Scientist: Let's start with the surface the binder covers. It belongs to a TonB family protein from Burkholderiales, and it is a patch where strands, a helix and some loops meet. The binder is a nanobody, numbered here sequentially along its chain. What does the patch offer?

Target: MAVESTPSASPAPSNAASATATTSATSSATLVSASAPSGPPGPPAPRIELPSASARYLNNPPPRYPPLSRRLGEQGKVVLRVRIEVDGTASQAEIHTSSGYARLDQTALQTVLTWRYVPGTRNGVPEAMWFNIPINFVLE
Starting binder: QVQLVESGGGLVQVGGSLRLSCVVSGSDISYKSIGWYRQAPGKRREMVADIYANGRTNYAGSVKGRFTISRDNAKKTSYLQMNNVKPEDTGVYYCRLSSPNDYWGQGTQVTVSS

Computed backbone of the complex, before any changes:
Amino acid sequence: MAVESTPSASPAPSNAASATATTSATSSATLVSASAPSGPPGPPAPRIELPSASARYLNNPPPRYPPLSRRLGEQGKVVLRVRIEVDGTASQAEIHTSSGYARLDQTALQTVLTWRYVPGTRNGVPEAMWFNIPINFVLE
Amino acid sequence: QVQLVESGGGLVQVGGSLRLSCVVSGSDISYKSIGWYRQAPGKRREMVADIYANGRTNYAGSVKGRFTISRDNAKKTSYLQMNNVKPEDTGVYYCRLSSPNDYWGQGTQVTVSS
Repeated sequence: MAVESTPSASPAPSNAASATATTSATSSATLVSASAPSGPPGPPAPRIELPSASARYLNNPPPRYPPLSRRLGEQGKVVLRVRIEVDGTASQAEIHTSSGYARLDQTALQTVLTWRYVPGTRNGVPEAMWFNIPINFVLE
Repeated sequence: QVQLVESGGGLVQVGGSLRLSCVVSGSDISYKSIGWYRQAPGKRREMVADIYANGRTNYAGSVKGRFTISRDNAKKTSYLQMNNVKPEDTGVYYCRLSSPNDYWGQGTQVTVSS
């Protein structure tokens, strides 16, 4: 009988097991439908455009899959809450919803703080905003 | 509970130096922005310096080149090094931790004497 069937099938920590960063805005502005509610108008709602991390010229690489997490088969989705300043940088971040694994959460936090962003706007004027960023760590 | 405690205030002569500290308890600060503010009698509280989680700093024009903000995440502490102080630097200095709520310390008095 073979003593071992196979060593771990993912021995190589690599960028190829990329955290699939879902950086598209599944944000509150996307969830605020452009189909207006039919009720009587209250005060005019401000036009809010959320920050974005997805434009190609920003060159935001996805988080690197931590090698130990890959070896241990750790997967999950983390939602980060990131403060995006008017200069397009992140001033702070926090875990909104944990992946269930601190190592995945930490690599996501570190990564989004290095990213560049298109700042959000309020009525066309850039303004610092909180922005939710889902990051999904999946082993393929 | 998150608590911020400032220290290091006191009397300092014009042109002198003073270092303030802000110790945070009840929260990890590694991914958070920390700010220093001041309030002189009869004036509004004003921003003095911010330090972002990524280490970028921002200063009020009145203190730029004289004050330096720094942080030690392992000690959960921010420092404000005040050099070449002027009489207008007199006031109560507060540290602030934001995200998601604003947290403020109780403040430390700095008095610049001529």

Colleague: It offers a mixture. The target's strands contribute R81, S91, Q92, A93, E94 and W130. Its helix adds Q106, L109, Q110 and L113, so two greasy leucines sit among polar glutamines. The loops bring E85, D87, T89 and A90. That means acidic spots, one basic residue, a large aromatic ring and a small hydrophobic area. Bear in mind that every structure and every outcome we discuss comes from a prediction model's view of the interface; nothing has been measured at the bench. For the starting binder, the model does not settle on a pose it trusts, so its contacts are unknown.

Scientist: Take the binder's second loop, CDR2. What happens with Y to D at position 52?

Colleague: The mutant is less likely to bind, by the model, so the starting binder remains the incumbent. Neither version has a trusted pose, and contacts can't explain the drop. One inference is that a small, negatively charged side chain cannot replace the broad contact surface of an aromatic ring.

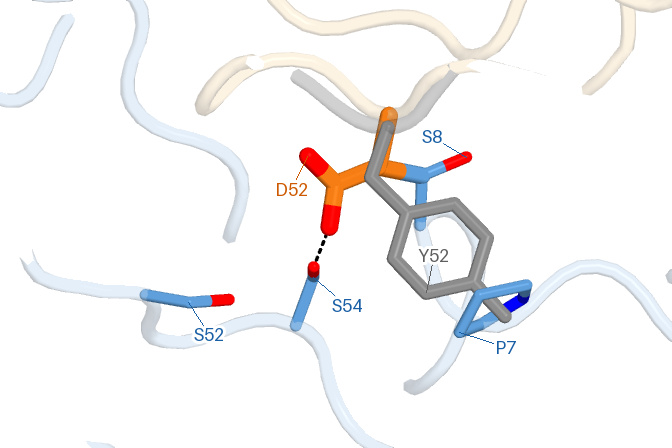
Close-up of Y52D with the old binder laid onto the new pose: old side chain gray, new one orange, and target residues P7, S8, S52 and S54 blue. These views use one predicted model apiece and draw its polar contacts as dashes; a bond that most other predictions lack is treated as absent in the text.

Scientist: And in the first loop, CDR1, K to F at position 32?

Colleague: That edit is predicted to be deleterious, and K32 stays. It trades a long, positively charged side chain for a neutral, greasy ring. Losing the charge may matter on a target surface with several acids, but without a reliable pose before or after, that is only a guess.

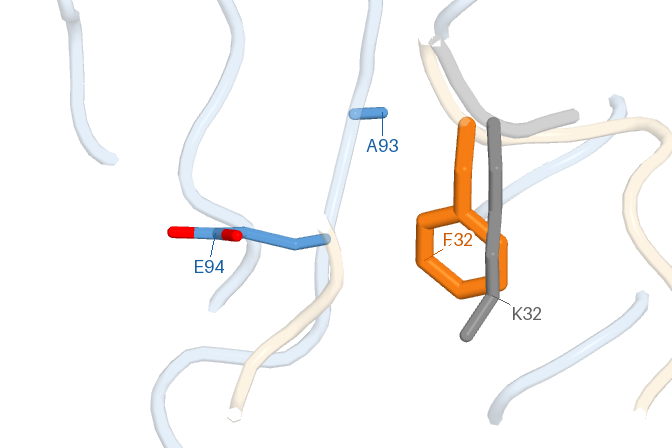
Close-up of K32F with the old binder laid onto the new pose, showing target residues A93 and E94.

Scientist: Back to position 52, this time Y to R. The target has acids at E85 and D87, so does a positive charge help?

Colleague: The calculation disfavors it, and the incumbent keeps Y52. Arginine is long and could in principle meet an acid, yet the predicted result is worse. Again there are no dependable contacts to consult. Together with the aspartate result, it suggests that charge of either sign is a poor substitute for the ring.

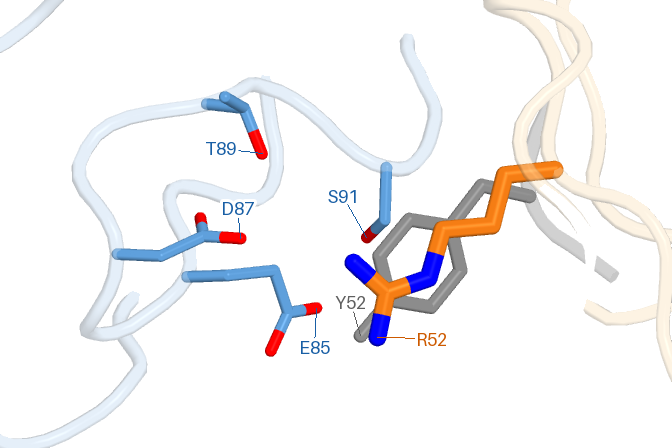
Close-up of Y52R with target residues E85, D87, T89 and S91.

Scientist: What about its neighbor in CDR2, A to N at position 53?

Colleague: The modelled interface deteriorates, so A53 is retained. Asparagine is larger and more polar than alanine, and either property could be unwelcome. The model gives no firm contacts for either version, so we can't tell which.

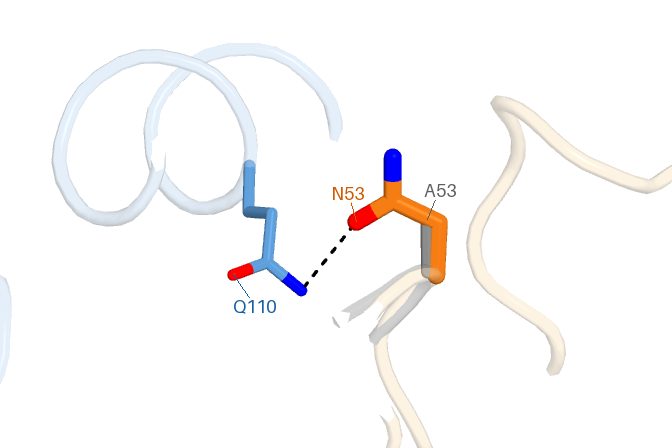
Close-up of A53N with the old binder laid onto the new pose, showing target residue Q110.

Scientist: Lysine is a more flexible positive residue than arginine. How does Y to K at position 52 do?

Colleague: This mutant is expected to be a weaker binder than the incumbent, which carries on unchanged. Lysine, like arginine, supplies a positive charge but no aromatic ring. The ring's absence is a plausible reason, though the pose is still too uncertain to show what is lost.

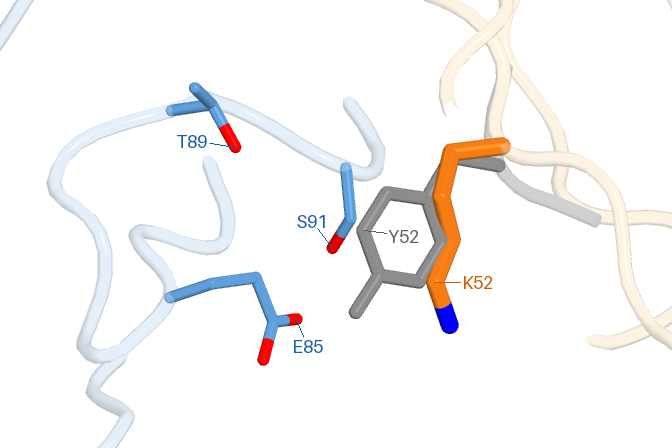
Close-up of Y52K with target residues E85, T89 and S91.

Scientist: Position 32 again: K to E, which reverses the charge.

Colleague: It is less likely to bind, by the model, and K32 remains. A negative side chain facing a target patch with several acids would be expected to meet repulsion. That inference also fits the phenylalanine result, where the positive charge was simply removed. The contacts themselves remain unresolved.

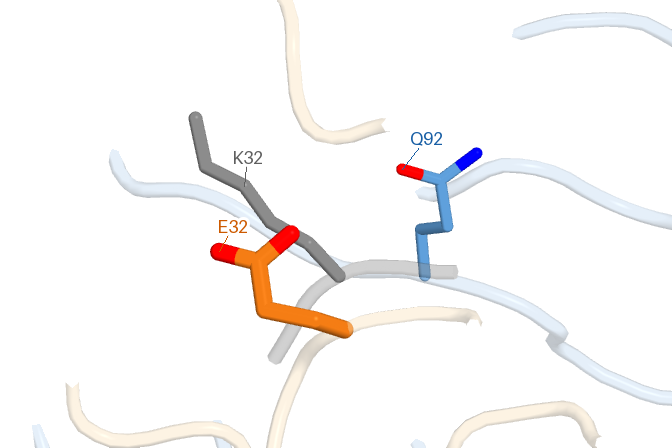
Close-up of K32E with target residue Q92.

Scientist: Now a small, uncharged option at position 52, Y to T. It keeps a hydroxyl but drops the ring.

Colleague: The calculation disfavors this one as well, and the incumbent holds. Threonine is much smaller than tyrosine, so it probably gives up contact area. As before, neither pose is reliable enough to confirm that.

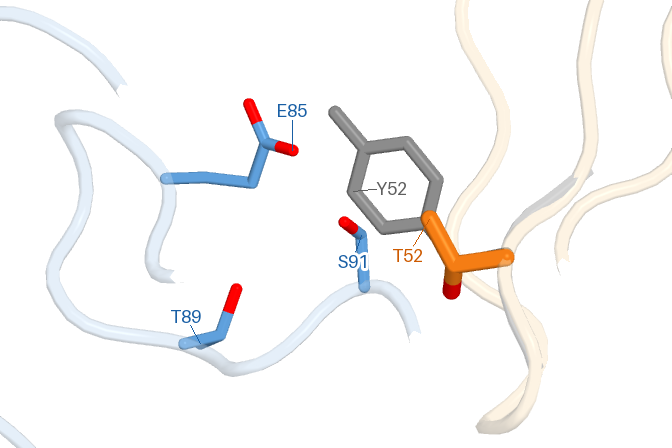
Close-up of Y52T with target residues E85, T89 and S91.

Scientist: Move to the third loop, CDR3. What does S to G at position 98 do?

Colleague: It is predicted to be beneficial, and the mutant becomes the new incumbent, carrying G98. The model now commits to a pose. G98 itself makes only slight contact with the target's Q92, so direct contact hardly accounts for the gain. Glycine has no side chain and allows the backbone more freedom, which may let the loop settle; that is an inference.

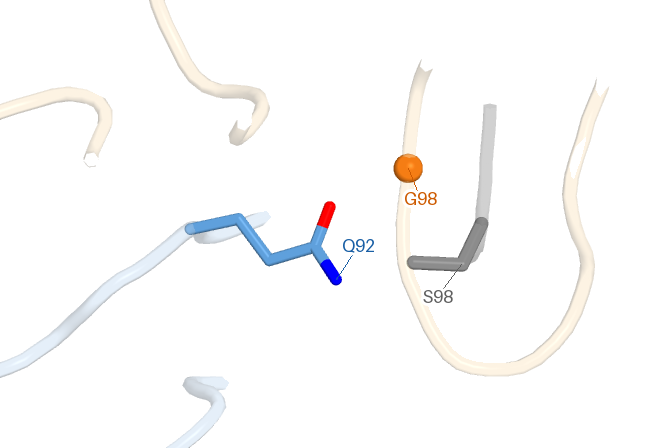
Close-up of S98G with target residue Q92.

Scientist: With G98 in place, what about G to Y at the same position?

Colleague: The modelled interface deteriorates, and the model loses its trusted pose. G98 stays. Since the glycine lies close to the target's Q92, a bulky tyrosine may simply not fit. Both serine and tyrosine fare worse here than glycine, consistent with a preference for the smallest residue.

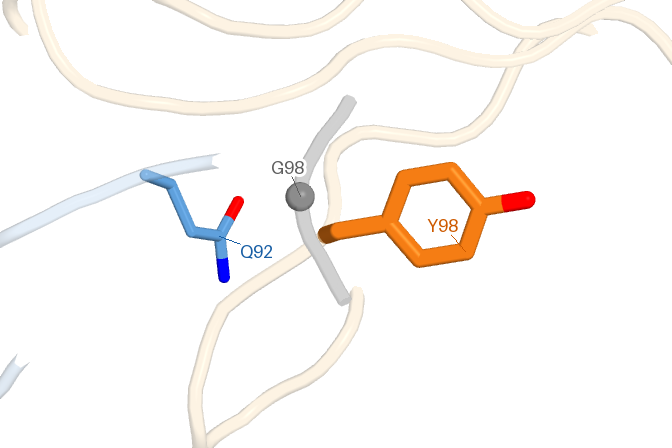
Close-up of G98Y with target residue Q92.

Scientist: Now that the incumbent has a pose, return to position 52 with Y to F, which keeps the ring and removes only the hydroxyl.

Colleague: Even that edit is expected to give a weaker binder, so Y52 stays. In the incumbent, Y52 rests against the target's E85 and S91; in the mutant, the pose is no longer reliable. Both target neighbors are polar, so the less polar phenylalanine may suit them less well. However, no hydrogen bond from the tyrosine is predicted, so the contacts don't fully explain the loss.

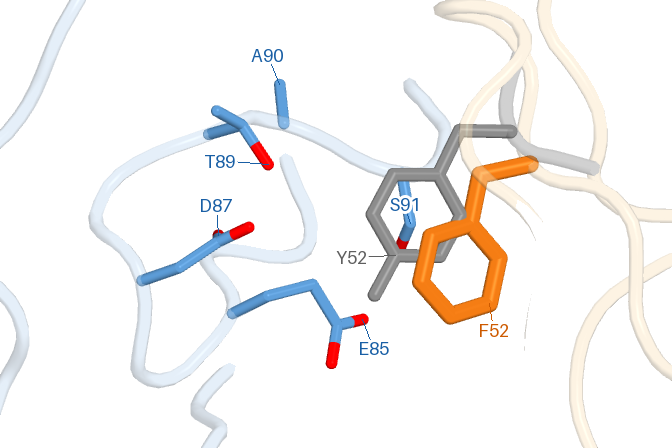
Close-up of Y52F with target residues E85, D87, T89, A90 and S91.

Scientist: In CDR3, next to the glycine, what about S to E at position 99?

Colleague: The mutant is predicted to be deleterious, and S99 is kept. In the incumbent, the backbone of S99 hydrogen-bonds to the target's Q92. With glutamate, the confident pose disappears, and that contact can't be relied on. A likely reason is that a larger, negatively charged side chain is harder to accommodate than a small, neutral one.

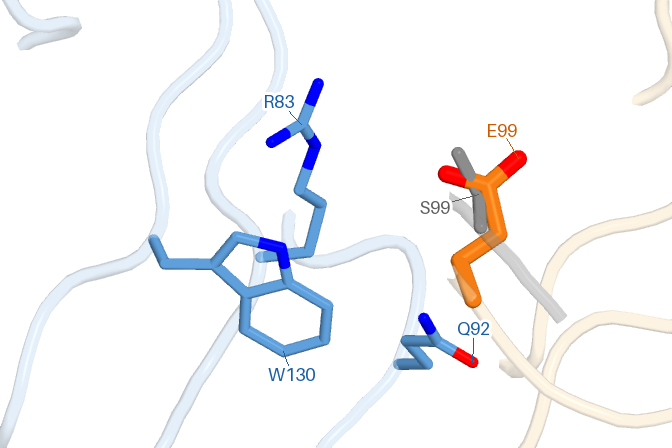
Close-up of S99E with target residues R83, Q92 and W130.

Scientist: Position 31 in CDR1 sits by the target's helix. There, Y31 hydrogen-bonds to Q106 and lies against L109, Q110 and L113, while its backbone pairs with that of A93. What if Y becomes F?

Colleague: The calculation favors it, and F31 joins G98 in the incumbent. The hydrogen bond to Q106 goes, but the ring still covers Q106, L109, Q110 and L113, and the backbone pairing with A93 survives. Elsewhere, the backbone of the binder's S33 gains a hydrogen bond to Q92. My inference is that a purely greasy ring suits the two leucines well enough to outweigh the lost polar contact.

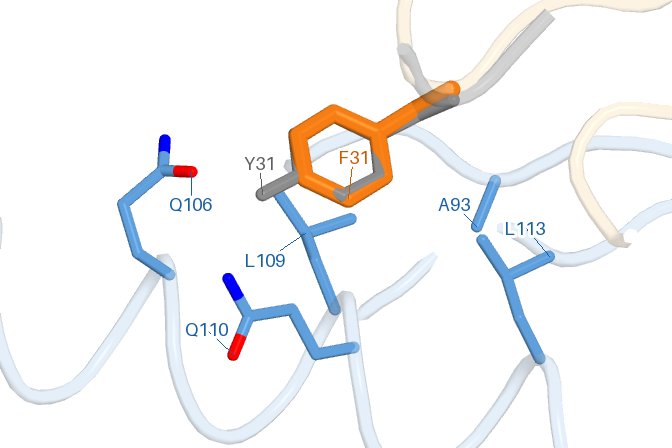
Close-up of Y31F with target residues A93, Q106, L109, Q110 and L113.

Scientist: Position 53 again, now A to Q.

Colleague: It is far less likely to bind, by the model, so A53 stays. In the incumbent, the A53 backbone pairs with the backbone of the target's S91, and its small side chain sits against L113. The mutant has no trusted pose. Glutamine is longer and polar, a poor match for a snug spot beside a leucine. The same reasoning would cover asparagine, which also did worse.

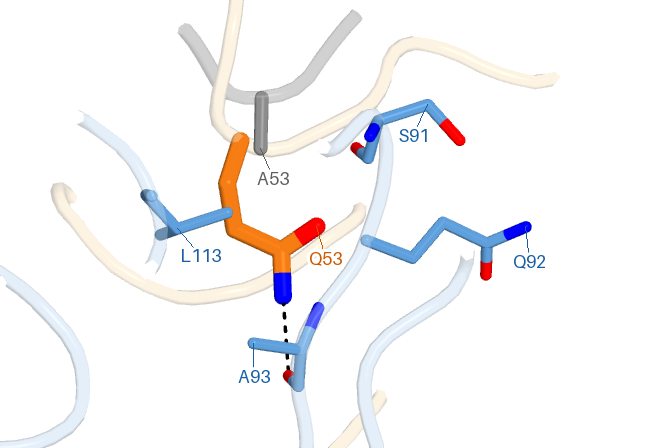
Close-up of A53Q with target residues S91, Q92, A93 and L113.

Scientist: At position 100 in CDR3, the incumbent's proline makes only slight contact with the target's R83 and W130. What does P to F do?

Colleague: The modelled interface improves by a wide margin, and F100 is carried forward alongside F31 and G98. The new ring lies against the target's R81 and W130, and the residue's backbone hydrogen-bonds to E94. Around it, S33 now packs against Q92, while R56 and S99 gain hydrogen bonds to T89 and E94. One contact is lost, from N54 to the backbone of A90. The simplest inference is that a large aromatic side chain gives W130 the broad partner that proline did not.

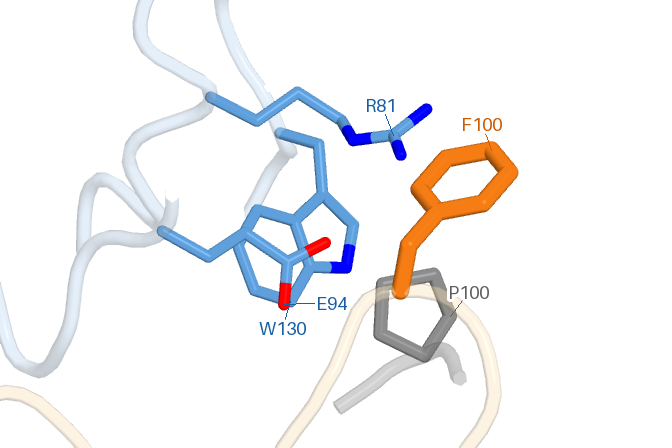
Close-up of P100F with the old binder laid onto the new pose, showing target residues R81, E94 and W130.

Scientist: How much rests on that side chain? Try F to A at position 100.

Colleague: A great deal, it seems: the mutant is expected to be a much weaker binder, and F100 stays. A100 only grazes R81 and W130, and its backbone hydrogen bond to E94 is gone. The incumbent's salt bridge between K32 and the target's E94 also disappears, as do the hydrogen bonds from R56 to T89 and from S99 to E94. Alanine is probably too small to hold this region together.

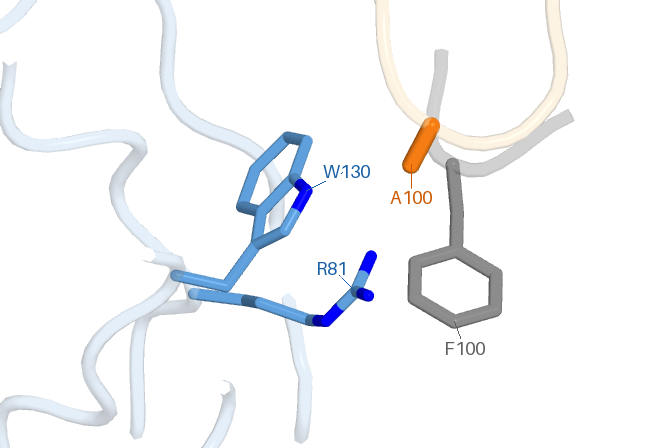
Close-up of F100A with the old binder laid onto the new pose, showing target residues R81 and W130.

Scientist: And F to Y at position 100, which keeps the ring and adds a hydroxyl?

Colleague: This one is predicted to be neutral, so the incumbent keeps F100. Y100 makes the same contacts: packing against R81 and W130, plus the backbone hydrogen bond to E94. The shared aromatic ring appears to be what counts, with the hydroxyl adding no listed contact.

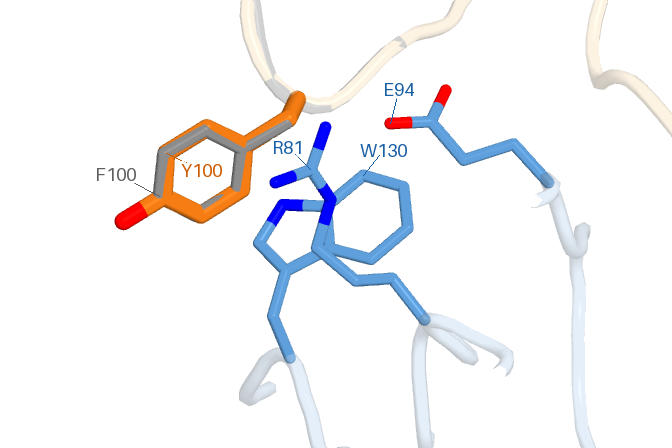
Close-up of F100Y with target residues R81, E94 and W130.

Scientist: So which design stands at the end, and how does it compare with the start?

Colleague: The overall best combines Y31F, S98G and P100F. It is predicted to be a far stronger binder than the starting design, and the model is confident in its interface.

Final binder: QVQLVESGGGLVQVGGSLRLSCVVSGSDISFKSIGWYRQAPGKRREMVADIYANGRTNYAGSVKGRFTISRDNAKKTSYLQMNNVKPEDTGVYYCRLGSFNDYWGQGTQVTVSS

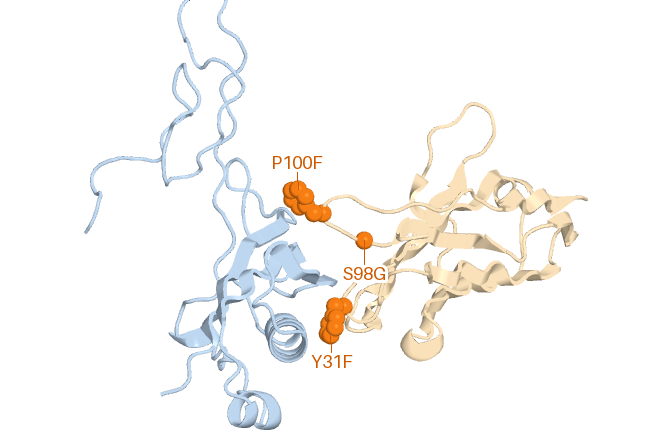
The whole final complex, with the target in pale blue, the binder in pale orange and the side chains that differ from the start as orange spheres.

Scientist: What, then, does this target want from a binder?

Colleague: The predictions favor three aromatic anchors. Position 100 needs a large ring against R81 and W130; phenylalanine and tyrosine serve about equally, while proline and alanine fall far behind. Position 31 does best with phenylalanine over the helix's L109 and L113, though tyrosine is the only alternative tried. Position 52 wants tyrosine itself, beside E85 and S91: aspartate, arginine, lysine, threonine and even phenylalanine all do worse.

Between those anchors, small residues matter. Position 53 favors alanine, whose backbone pairs with S91 while its side chain meets L113; the longer, polar asparagine and glutamine are disfavored. Position 98 favors glycine over serine or tyrosine, perhaps for the loop's shape more than for contact. Position 99 suits serine, which hydrogen-bonds to E94 in the final model, whereas glutamate would bring a negative charge near that acid.

Charge should complement the target's acids. K32 forms a salt bridge with E94, and both a neutral ring and a negative charge do worse there. R56 forms another with D87 and hydrogen-bonds to T89, while S33 engages Q92, but neither position was varied, so their importance is only inferred.

What to avoid, then, is acid facing E94, bulk at positions 53 and 98, and anything without a large ring at position 100. The early failures at positions 32, 52 and 53 were judged without a trusted pose, so the reasons for them are less certain than the predicted preferences themselves.